The starting design is a nanobody that lays all three CDR loops, and part of its framework, against 7,8-dihydroneopterin aldolase from Alloprevotella. Structures here are computed, and every statement about binding comes from prediction rather than measurement.

Target: MIEIALHQLQFYAFHGCLPQERVVGGDYTVDVHLILPDATTAIEEDDLNGTVNYAGVYEVVREEMEKPSNLLEHVCGRINRRLLTTFPLISAVTLTLTKVNPPIGAACLGASVTITTKREEV

Starting nanobody: QVQLQESGGGLVQPGGSLRLSCIASGRTSSISRAGWFRQVPGKERTFVSGIGAILGNAYYVNSVKGRFTISRDRAKNTVYLQMNSLKPEDTAVYYCAAFDLLDLELYWGQGTQVTVSS

Predicted complex (target, then binder):
Amino acid sequence: MIEIALHQLQFYAFHGCLPQERVVGGDYTVDVHLILPDATTAIEEDDLNGTVNYAGVYEVVREEMEKPSNLLEHVCGRINRRLLTTFPLISAVTLTLTKVNPPIGAACLGASVTITTKREEV
Amino acid sequence: QVQLQESGGGLVQPGGSLRLSCIASGRTSSISRAGWFRQVPGKERTFVSGIGAILGNAYYVNSVKGRFTISRDRAKNTVYLQMNSLKPEDTAVYYCAAFDLLDLELYWGQGTQVTVSS
Repeated sequence: MIEIALHQLQFYAFHGCLPQERVVGGDYTVDVHLILPDATTAIEEDDLNGTVNYAGVYEVVREEMEKPSNLLEHVCGRINRRLLTTFPLISAVTLTLTKVNPPIGAACLGASVTITTKREEV
Repeated sequence: QVQLQESGGGLVQPGGSLRLSCIASGRTSSISRAGWFRQVPGKERTFVSGIGAILGNAYYVNSVKGRFTISRDRAKNTVYLQMNSLKPEDTAVYYCAAFDLLDLELYWGQGTQVTVSS
């Protein structure tokens, strides 16, 4: 079993329910954790077919982050579904999407949603 | 409660450069995201570029990518737009905007004219 992670991918995006969030945009981060239940080919044979390409994971995340949505949960759901359908070796995806400096009427460094999606749920 | 003042506009030839500045004053401690917009007479104000407050990630519309650079000096409460390789189609009034996290308002400057004459 391998766990693969991308830490603190940075994006500028236009998610949110406030019109101002759709007009100006802002900072977001994404943390991705992938579970690959069978890692034998990658560990023992140094074969790229036994693992998942980090750049390909980033491209899925980037493409979905470019689609403005009201809810961070909706964005996470799209990303997790696409990762599972795009990369057969993944059995589970845990994704944390953080809105940096969220507009909530108070000082706050970030608001996050974390969603775990398992292959059997897709 | 927040005032924004743009400067740095003017007349330039195609291929020239200008640097716009947007200085914030008043209650600036809760100002977060900021950006530049532009408006041609008779048309709606359109987004050009934005910058995040904390991580400083920048965004550019396709028509200005590679030519314009947004930056921020937090100590001076100033957002900049460096405009290089200017084209006649960049001619517009440029507005800065800033988002206040406490009152949830989007504040606008008065605008600065940029004219690129062929």

Numbering runs sequentially along each chain, without an antibody scheme. CDR2 lies against the target strands bearing Gln10 to Tyr12 and Asp27, while CDR3 reaches the target's helical Gln20 and its loop from Asn101 to Ala106. Between them, the binder's Arg33 forms a salt bridge with target Glu21, and framework Phe37 and Phe47 cover target Val23, Val24 and Phe14. Each mutant is built on the template, the best design so far.

## Mutant 1: Arg33Ser

With Arg33Ser, predicted binding improves. This CDR1 replacement gives up the salt bridge to target Glu21, but serine keeps a hydrogen bond to the backbone of target Gly25 and rests against Val24. The binder's Asn57 also gains a bond to the backbone of target Phe11. A compact polar side chain may let the surfaces settle together better. This mutant becomes the template.

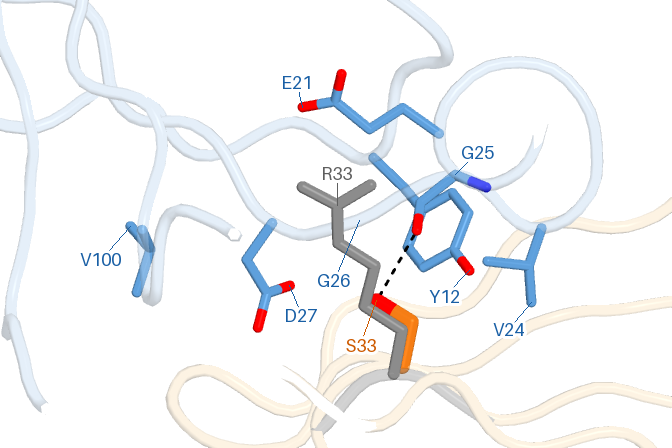
Arg33Ser near target Glu21, Val24 and Gly25, with the old side chain gray, the new one orange and target residues blue. These views use one predicted model apiece and draw its polar contacts as dashes; the description keeps to bonds found in a majority of the models.

## Mutant 2: Ser33Gly/Asn57Arg

Compared with the template, the binder carrying Ser33Gly/Asn57Arg shows a large loss of predicted affinity. Glycine drops the hydrogen bond to target Gly25. In CDR2, arginine lies against target Gln10, Phe11 and Tyr12 but loses asparagine's bonds to Phe11 and Asp27, forming no salt bridge in return. Either loss could be responsible.

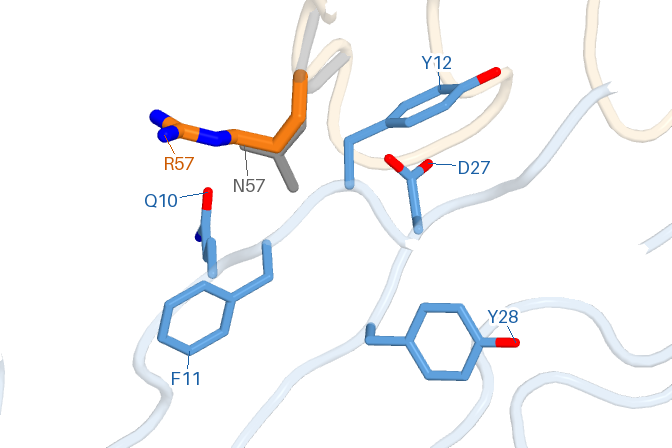
Asn57Arg beside target Gln10, Phe11, Tyr12 and Asp27.

## Mutant 3: Ala53Met/Ala58Thr/Leu102Ile

Modelled binding strength for Ala53Met/Ala58Thr/Leu102Ile is higher than for the template. The two CDR2 positions only graze the target, before and after. In CDR3, isoleucine keeps leucine's contact with target Ala106 but leaves Gly105. Elsewhere, the binder's Ser32 reaches target Asn101, while other contacts lapse. These shifts offer no clear explanation, and all three replacements are carried forward.

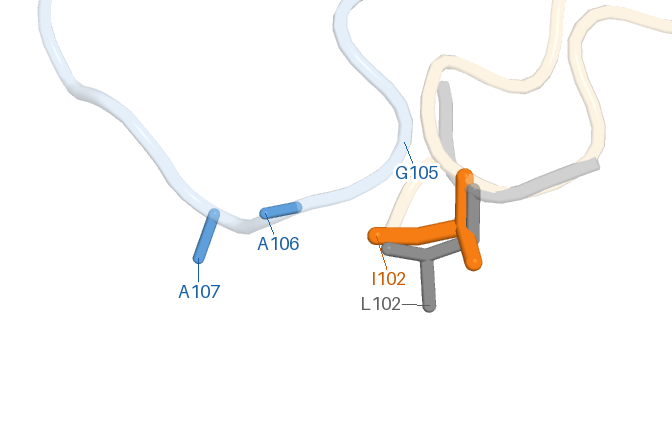
Leu102Ile beside target Gly105, Ala106 and Ala107.

## Mutant 4: Tyr59Val

Within the binder, Tyr59Val decreases predicted affinity. Both side chains at this CDR2 position touch target Tyr12 and Phe14, but valine is much smaller. A broad ring probably covers this aromatic pair more fully, so the template keeps its tyrosine.

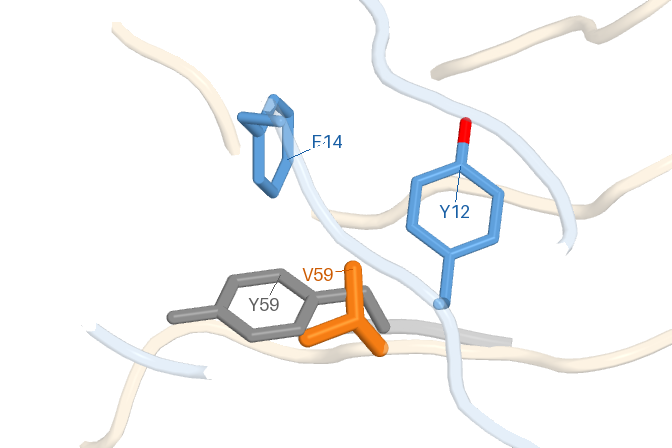
Tyr59Val against target Tyr12 and Phe14.

## Mutant 5: Ser30Gly/Leu101Ser

With Ser30Gly/Leu101Ser, computed binding improves. Position 30 in CDR1 makes no lasting contact in either form. In CDR3, Ser101 sits against target Pro103, where leucine leaned on target Asn101, and preserves the main-chain hydrogen bond with target Gly105. The binder's Ile102 now reaches target Ala107 too. A smaller residue may seat CDR3 more closely, though the glycine could contribute. Both enter the template.

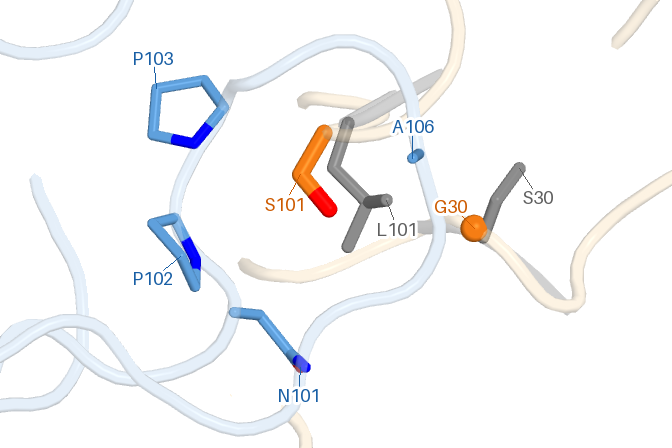
Leu101Ser and Ser30Gly, with target Asn101, Pro103 and Ala106.

## Mutant 6: Ile51Val/Leu55Ile/Ser101Asn

Relative to the template, the binder carrying Ile51Val/Leu55Ile/Ser101Asn shows a loss of predicted affinity. Position 51 remains marginal to the interface, and Ile55 trades contact with target Val100 for Gln10. The new asparagine hydrogen-bonds to both backbone and side chain of target Asn101, yet the binder's Ile102 loses target Ala107. The added bonds apparently fail to offset the altered packing.

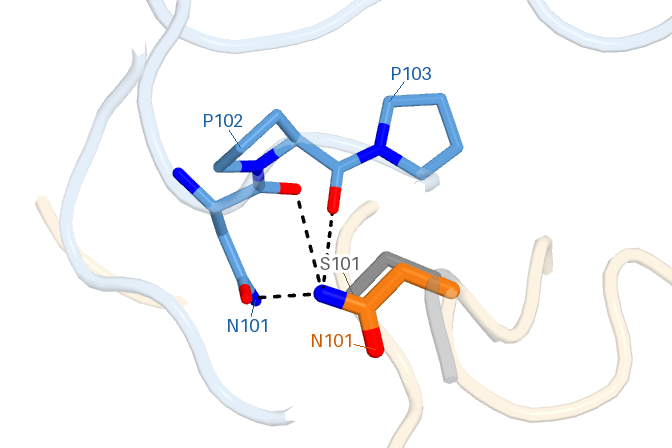
Ser101Asn beside target Asn101, Pro102 and Pro103.

## Mutant 7: Phe99Leu/Leu106Pro

Binding strength for Phe99Leu/Leu106Pro is expected to be lower than for the template. In CDR3, Phe99 spans target Gln20 and Pro103, whereas leucine keeps Gln20 and exchanges Pro103 for Val24. Pro106 leaves target Val24 for Gln20. Aromatic rings pack well against proline, so losing that pairing may matter, as may the constraint a new proline puts on CDR3.

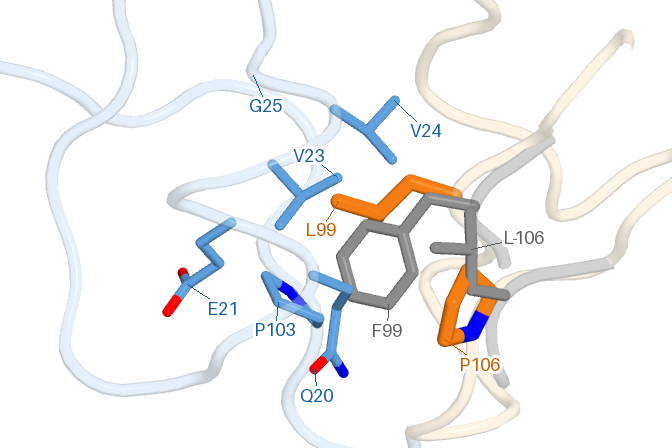
Phe99Leu and Leu106Pro near target Gln20, Val24 and Pro103.

## Mutant 8: Met53Ala/Leu104Glu

Within the binder, Met53Ala/Leu104Glu leaves predicted affinity about unchanged. Position 53 still only brushes target Asp27. Glu104 retains leucine's backbone bond to target Gln20 and its contact with Pro103, adding contact with Leu18 and a bond to the Gly105 backbone. Meanwhile, the binder's Ser101 loses its own bond to that glycine, so gains and losses may cancel. The template stays.

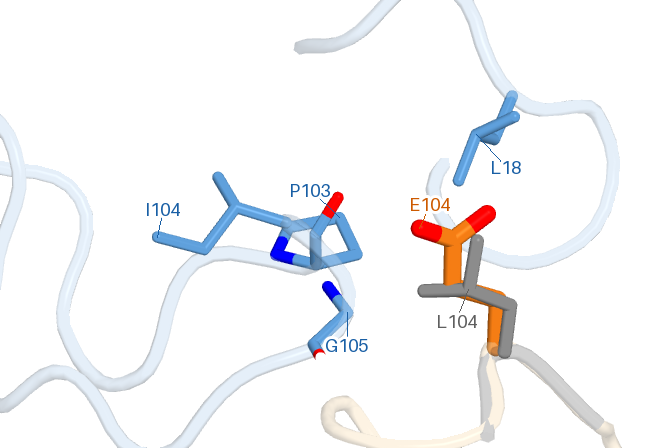
Leu104Glu among target Leu18, Pro103 and Gly105.

## Mutant 9: Ser33Asp/Ile54Leu

With Ser33Asp/Ile54Leu, modelled binding weakens. Aspartate loses serine's bond to target Gly25 and brings a negative charge close to target Asp27. In CDR2, Leu54 keeps target Val100 but loses target Asn101. Repulsion is a plausible cause, although it cannot be separated from the reduced packing.

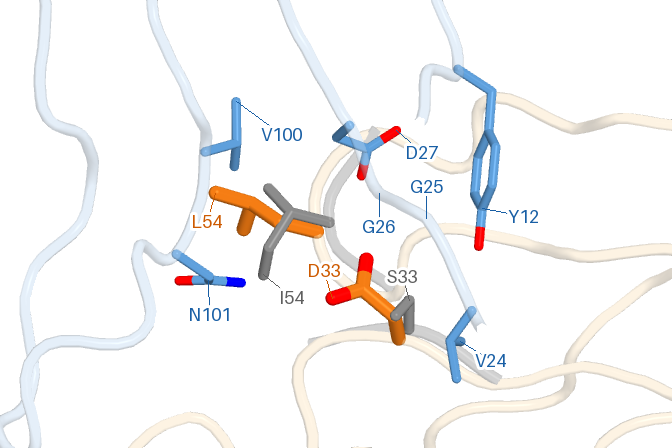
Ser33Asp and Ile54Leu near target Gly25, Asp27, Val100 and Asn101.

## Mutant 10: Leu55Ile/Ser101Leu

Against the template, the binder carrying Leu55Ile/Ser101Leu shows a steep fall in predicted affinity. Ile55 again exchanges target Val100 for Gln10. Leu101 touches target Asn101 and Pro103 and keeps the bond to Gly105, but the binder's Ile102 loses target Ala107, as in mutant 6. This fits a preference for a small residue at binder position 101, though both mutants also carry Ile55.

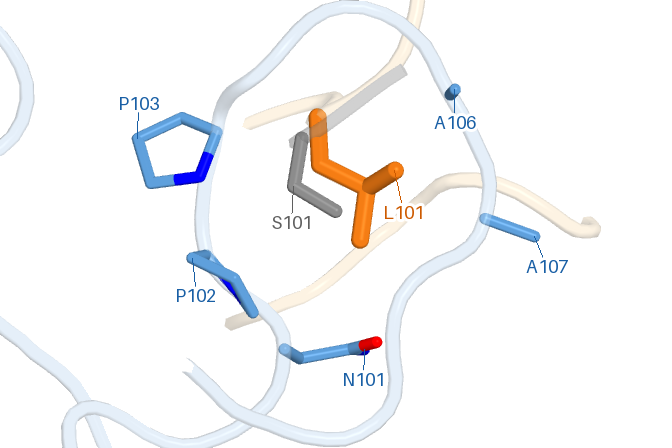
Ser101Leu beside target Asn101, Pro103 and Ala107.

## Mutant 11: Ser33Asn/Asn57Ala/Leu104Ile

Computed binding strength for Ser33Asn/Asn57Ala/Leu104Ile is lower than for the template. Asn33 adds hydrogen bonds to target Tyr12 and the Val24 backbone, and the isoleucine extends its packing to target Ile104 and Gly105. Ala57 keeps the main-chain bond to target Asp27 but cannot make asparagine's side-chain bonds to Asp27 and Phe11. That loss may outweigh the gains.

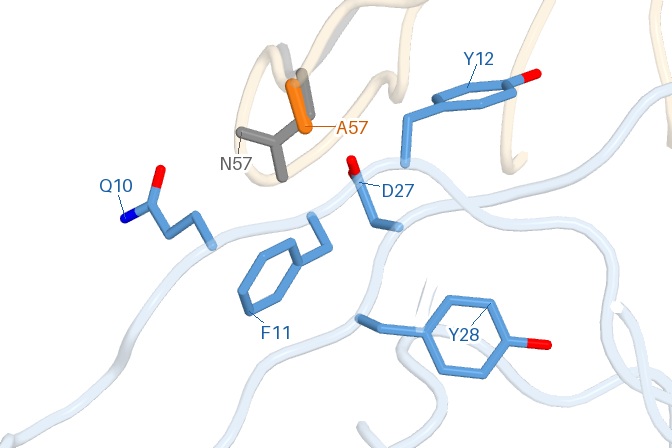
Asn57Ala beside target Phe11, Tyr12 and Asp27.

## Mutant 12: Tyr59Phe/Phe99Leu/Leu106Tyr

Within the binder, Tyr59Phe/Phe99Leu/Leu106Tyr decreases expected affinity. Phe59 retains target Tyr12 and Phe14, while Tyr106 spreads from target Val24 onto Gln20 and Val23, and framework Phe37 loses Val24. Leu99 again gives up target Pro103. The parallel with mutant 7 suggests that the ring at 99 matters, without isolating it.

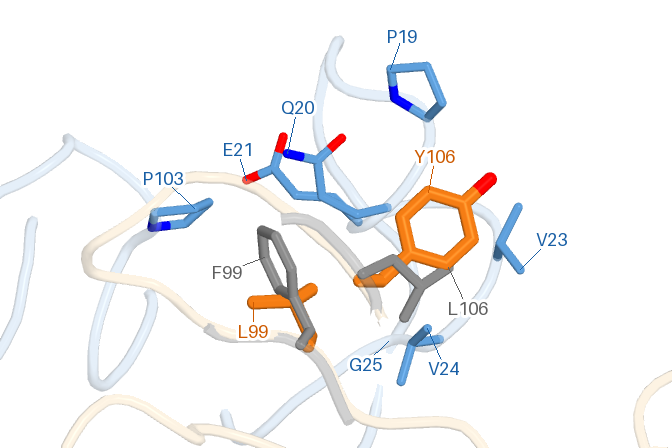
Phe99Leu and Leu106Tyr near target Gln20, Val23, Val24 and Pro103.

## Mutant 13: Leu55Pro/Asn57His/Phe99Tyr

With Leu55Pro/Asn57His/Phe99Tyr, predicted binding weakens sharply. Tyr99 preserves phenylalanine's contacts, so the trouble probably lies in CDR2. Proline, which has no amide hydrogen, loses leucine's backbone bond to target Asp27 and all steady contact. His57 keeps side-chain bonds to target Phe11 and Asp27 but loses the main-chain one. The binder's Ile54 also leaves target Val100 and Asn101.

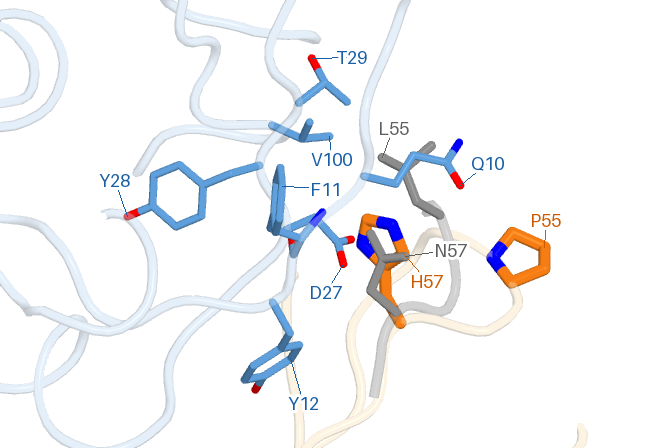
Asn57His and Leu55Pro near target Phe11, Asp27 and Val100.

## Mutant 14: Gly50Trp/Gly52Lys

Compared with the template, the binder carrying Gly50Trp/Gly52Lys shows a severe loss of computed affinity. Both CDR2 glycines lie just within reach of target Tyr12, and Gly52 also skims Asp27. The mutant cannot be placed reliably on the target, so its contacts are unknown. There may simply be no room for large side chains here.

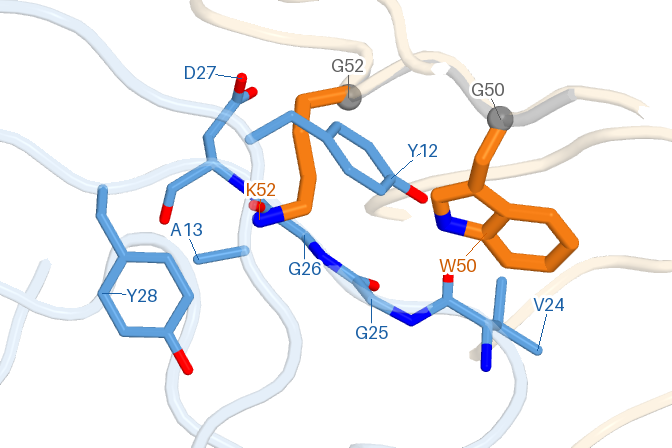
Gly52Lys and Gly50Trp laid onto the earlier design's pose, near target Tyr12 and Asp27.

## Mutant 15: Ile51Val/Leu55Ile/Gly56Asp

Predicted binding strength for Ile51Val/Leu55Ile/Gly56Asp is lower than for the template. Positions 51 and 56 remain at the fringe, near target Tyr12 and Asp27 respectively. Ile55 holds the backbone bond to target Asp27 but once more trades Val100 for Gln10. All three Ile55 mutants fare worse, hinting that leucine's shape fits better, although replacing Gly56 could also strain the loop.

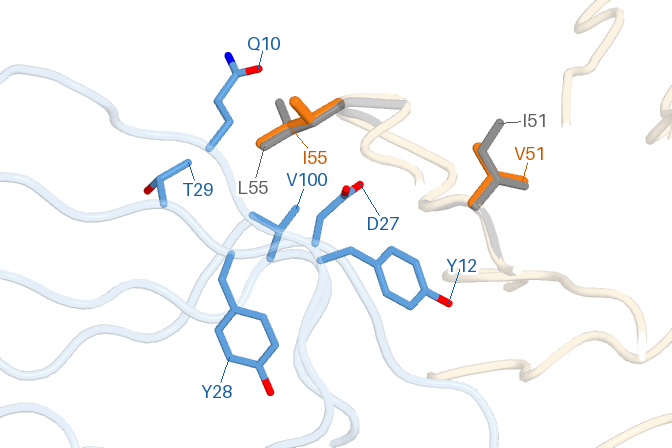
Leu55Ile and Ile51Val near target Gln10, Tyr12, Asp27 and Val100.

## Mutant 16: Gly50Glu/Gly52Phe/Asn57Tyr

Within the binder, Gly50Glu/Gly52Phe/Asn57Tyr greatly decreases modelled affinity. No dependable binding arrangement emerges. The replacements add bulk at both glycines near target Tyr12 and remove the asparagine that bonds to target Phe11 and Asp27. Crowding is a reasonable inference, as in mutant 14.

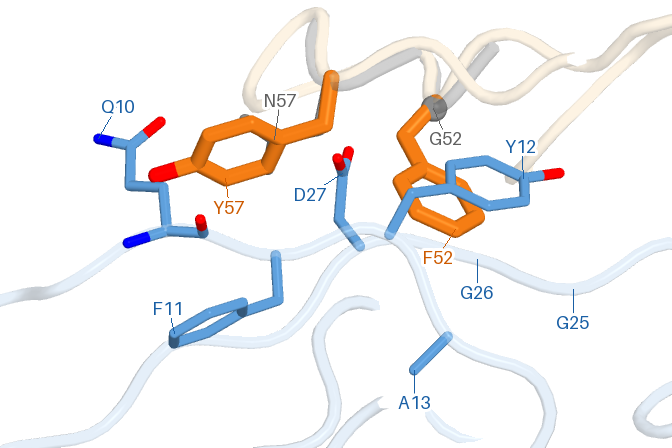
Asn57Tyr and Gly52Phe laid onto the earlier design's pose, near target Phe11, Tyr12 and Asp27.

## What the target asks of a binder

The best design is mutant 5, carrying Ser30Gly/Arg33Ser/Ala53Met/Ala58Thr/Leu101Ser/Leu102Ile. It is predicted to bind far better than the start, with a confidently modelled interface.

Final nanobody: QVQLQESGGGLVQPGGSLRLSCIASGRTSGISSAGWFRQVPGKERTFVSGIGMILGNTYYVNSVKGRFTISRDRAKNTVYLQMNSLKPEDTAVYYCAAFDSIDLELYWGQGTQVTVSS

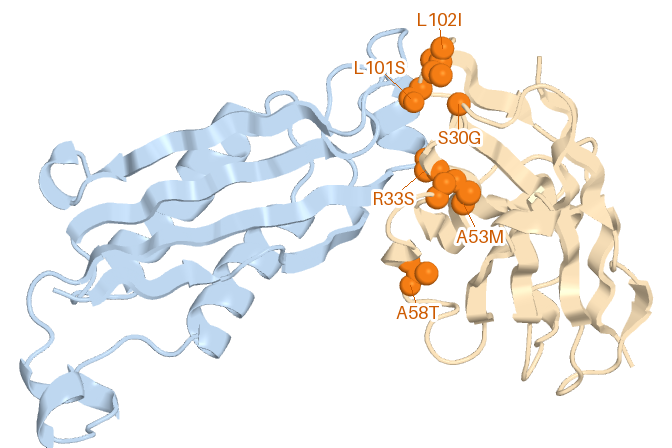
The final complex, with the target pale blue, the binder pale orange and side chains that differ from the start as orange spheres.

The predictions favor a CDR2 that fits closely against the target's strands. The binder's Asn57 supplies hydrogen bonds to target Phe11 and Asp27, Leu55 adds a backbone bond to Asp27, and Ile54 and Leu55 cover target Val100. Position 59 prefers an aromatic ring over target Tyr12 and Phe14, and position 33 a small, neutral partner for the backbone of target Gly25.

In CDR3, the favored pattern is a ring at 99 between target Gln20 and Pro103, serine at 101 with its main chain bonded to target Gly105, and isoleucine at 102 against target Ala106 and Ala107. The binder's Phe37 and Leu106 shelter target Val24, while positions 53 and 104 appear more tolerant.

The predictions argue against bulk at binder positions 50, 52 and 101, proline or isoleucine at 55, an acid at 33, and replacing Asn57, though these lessons come from combined replacements. Throughout, they favor close fit over simply adding hydrogen bonds or keeping a salt bridge.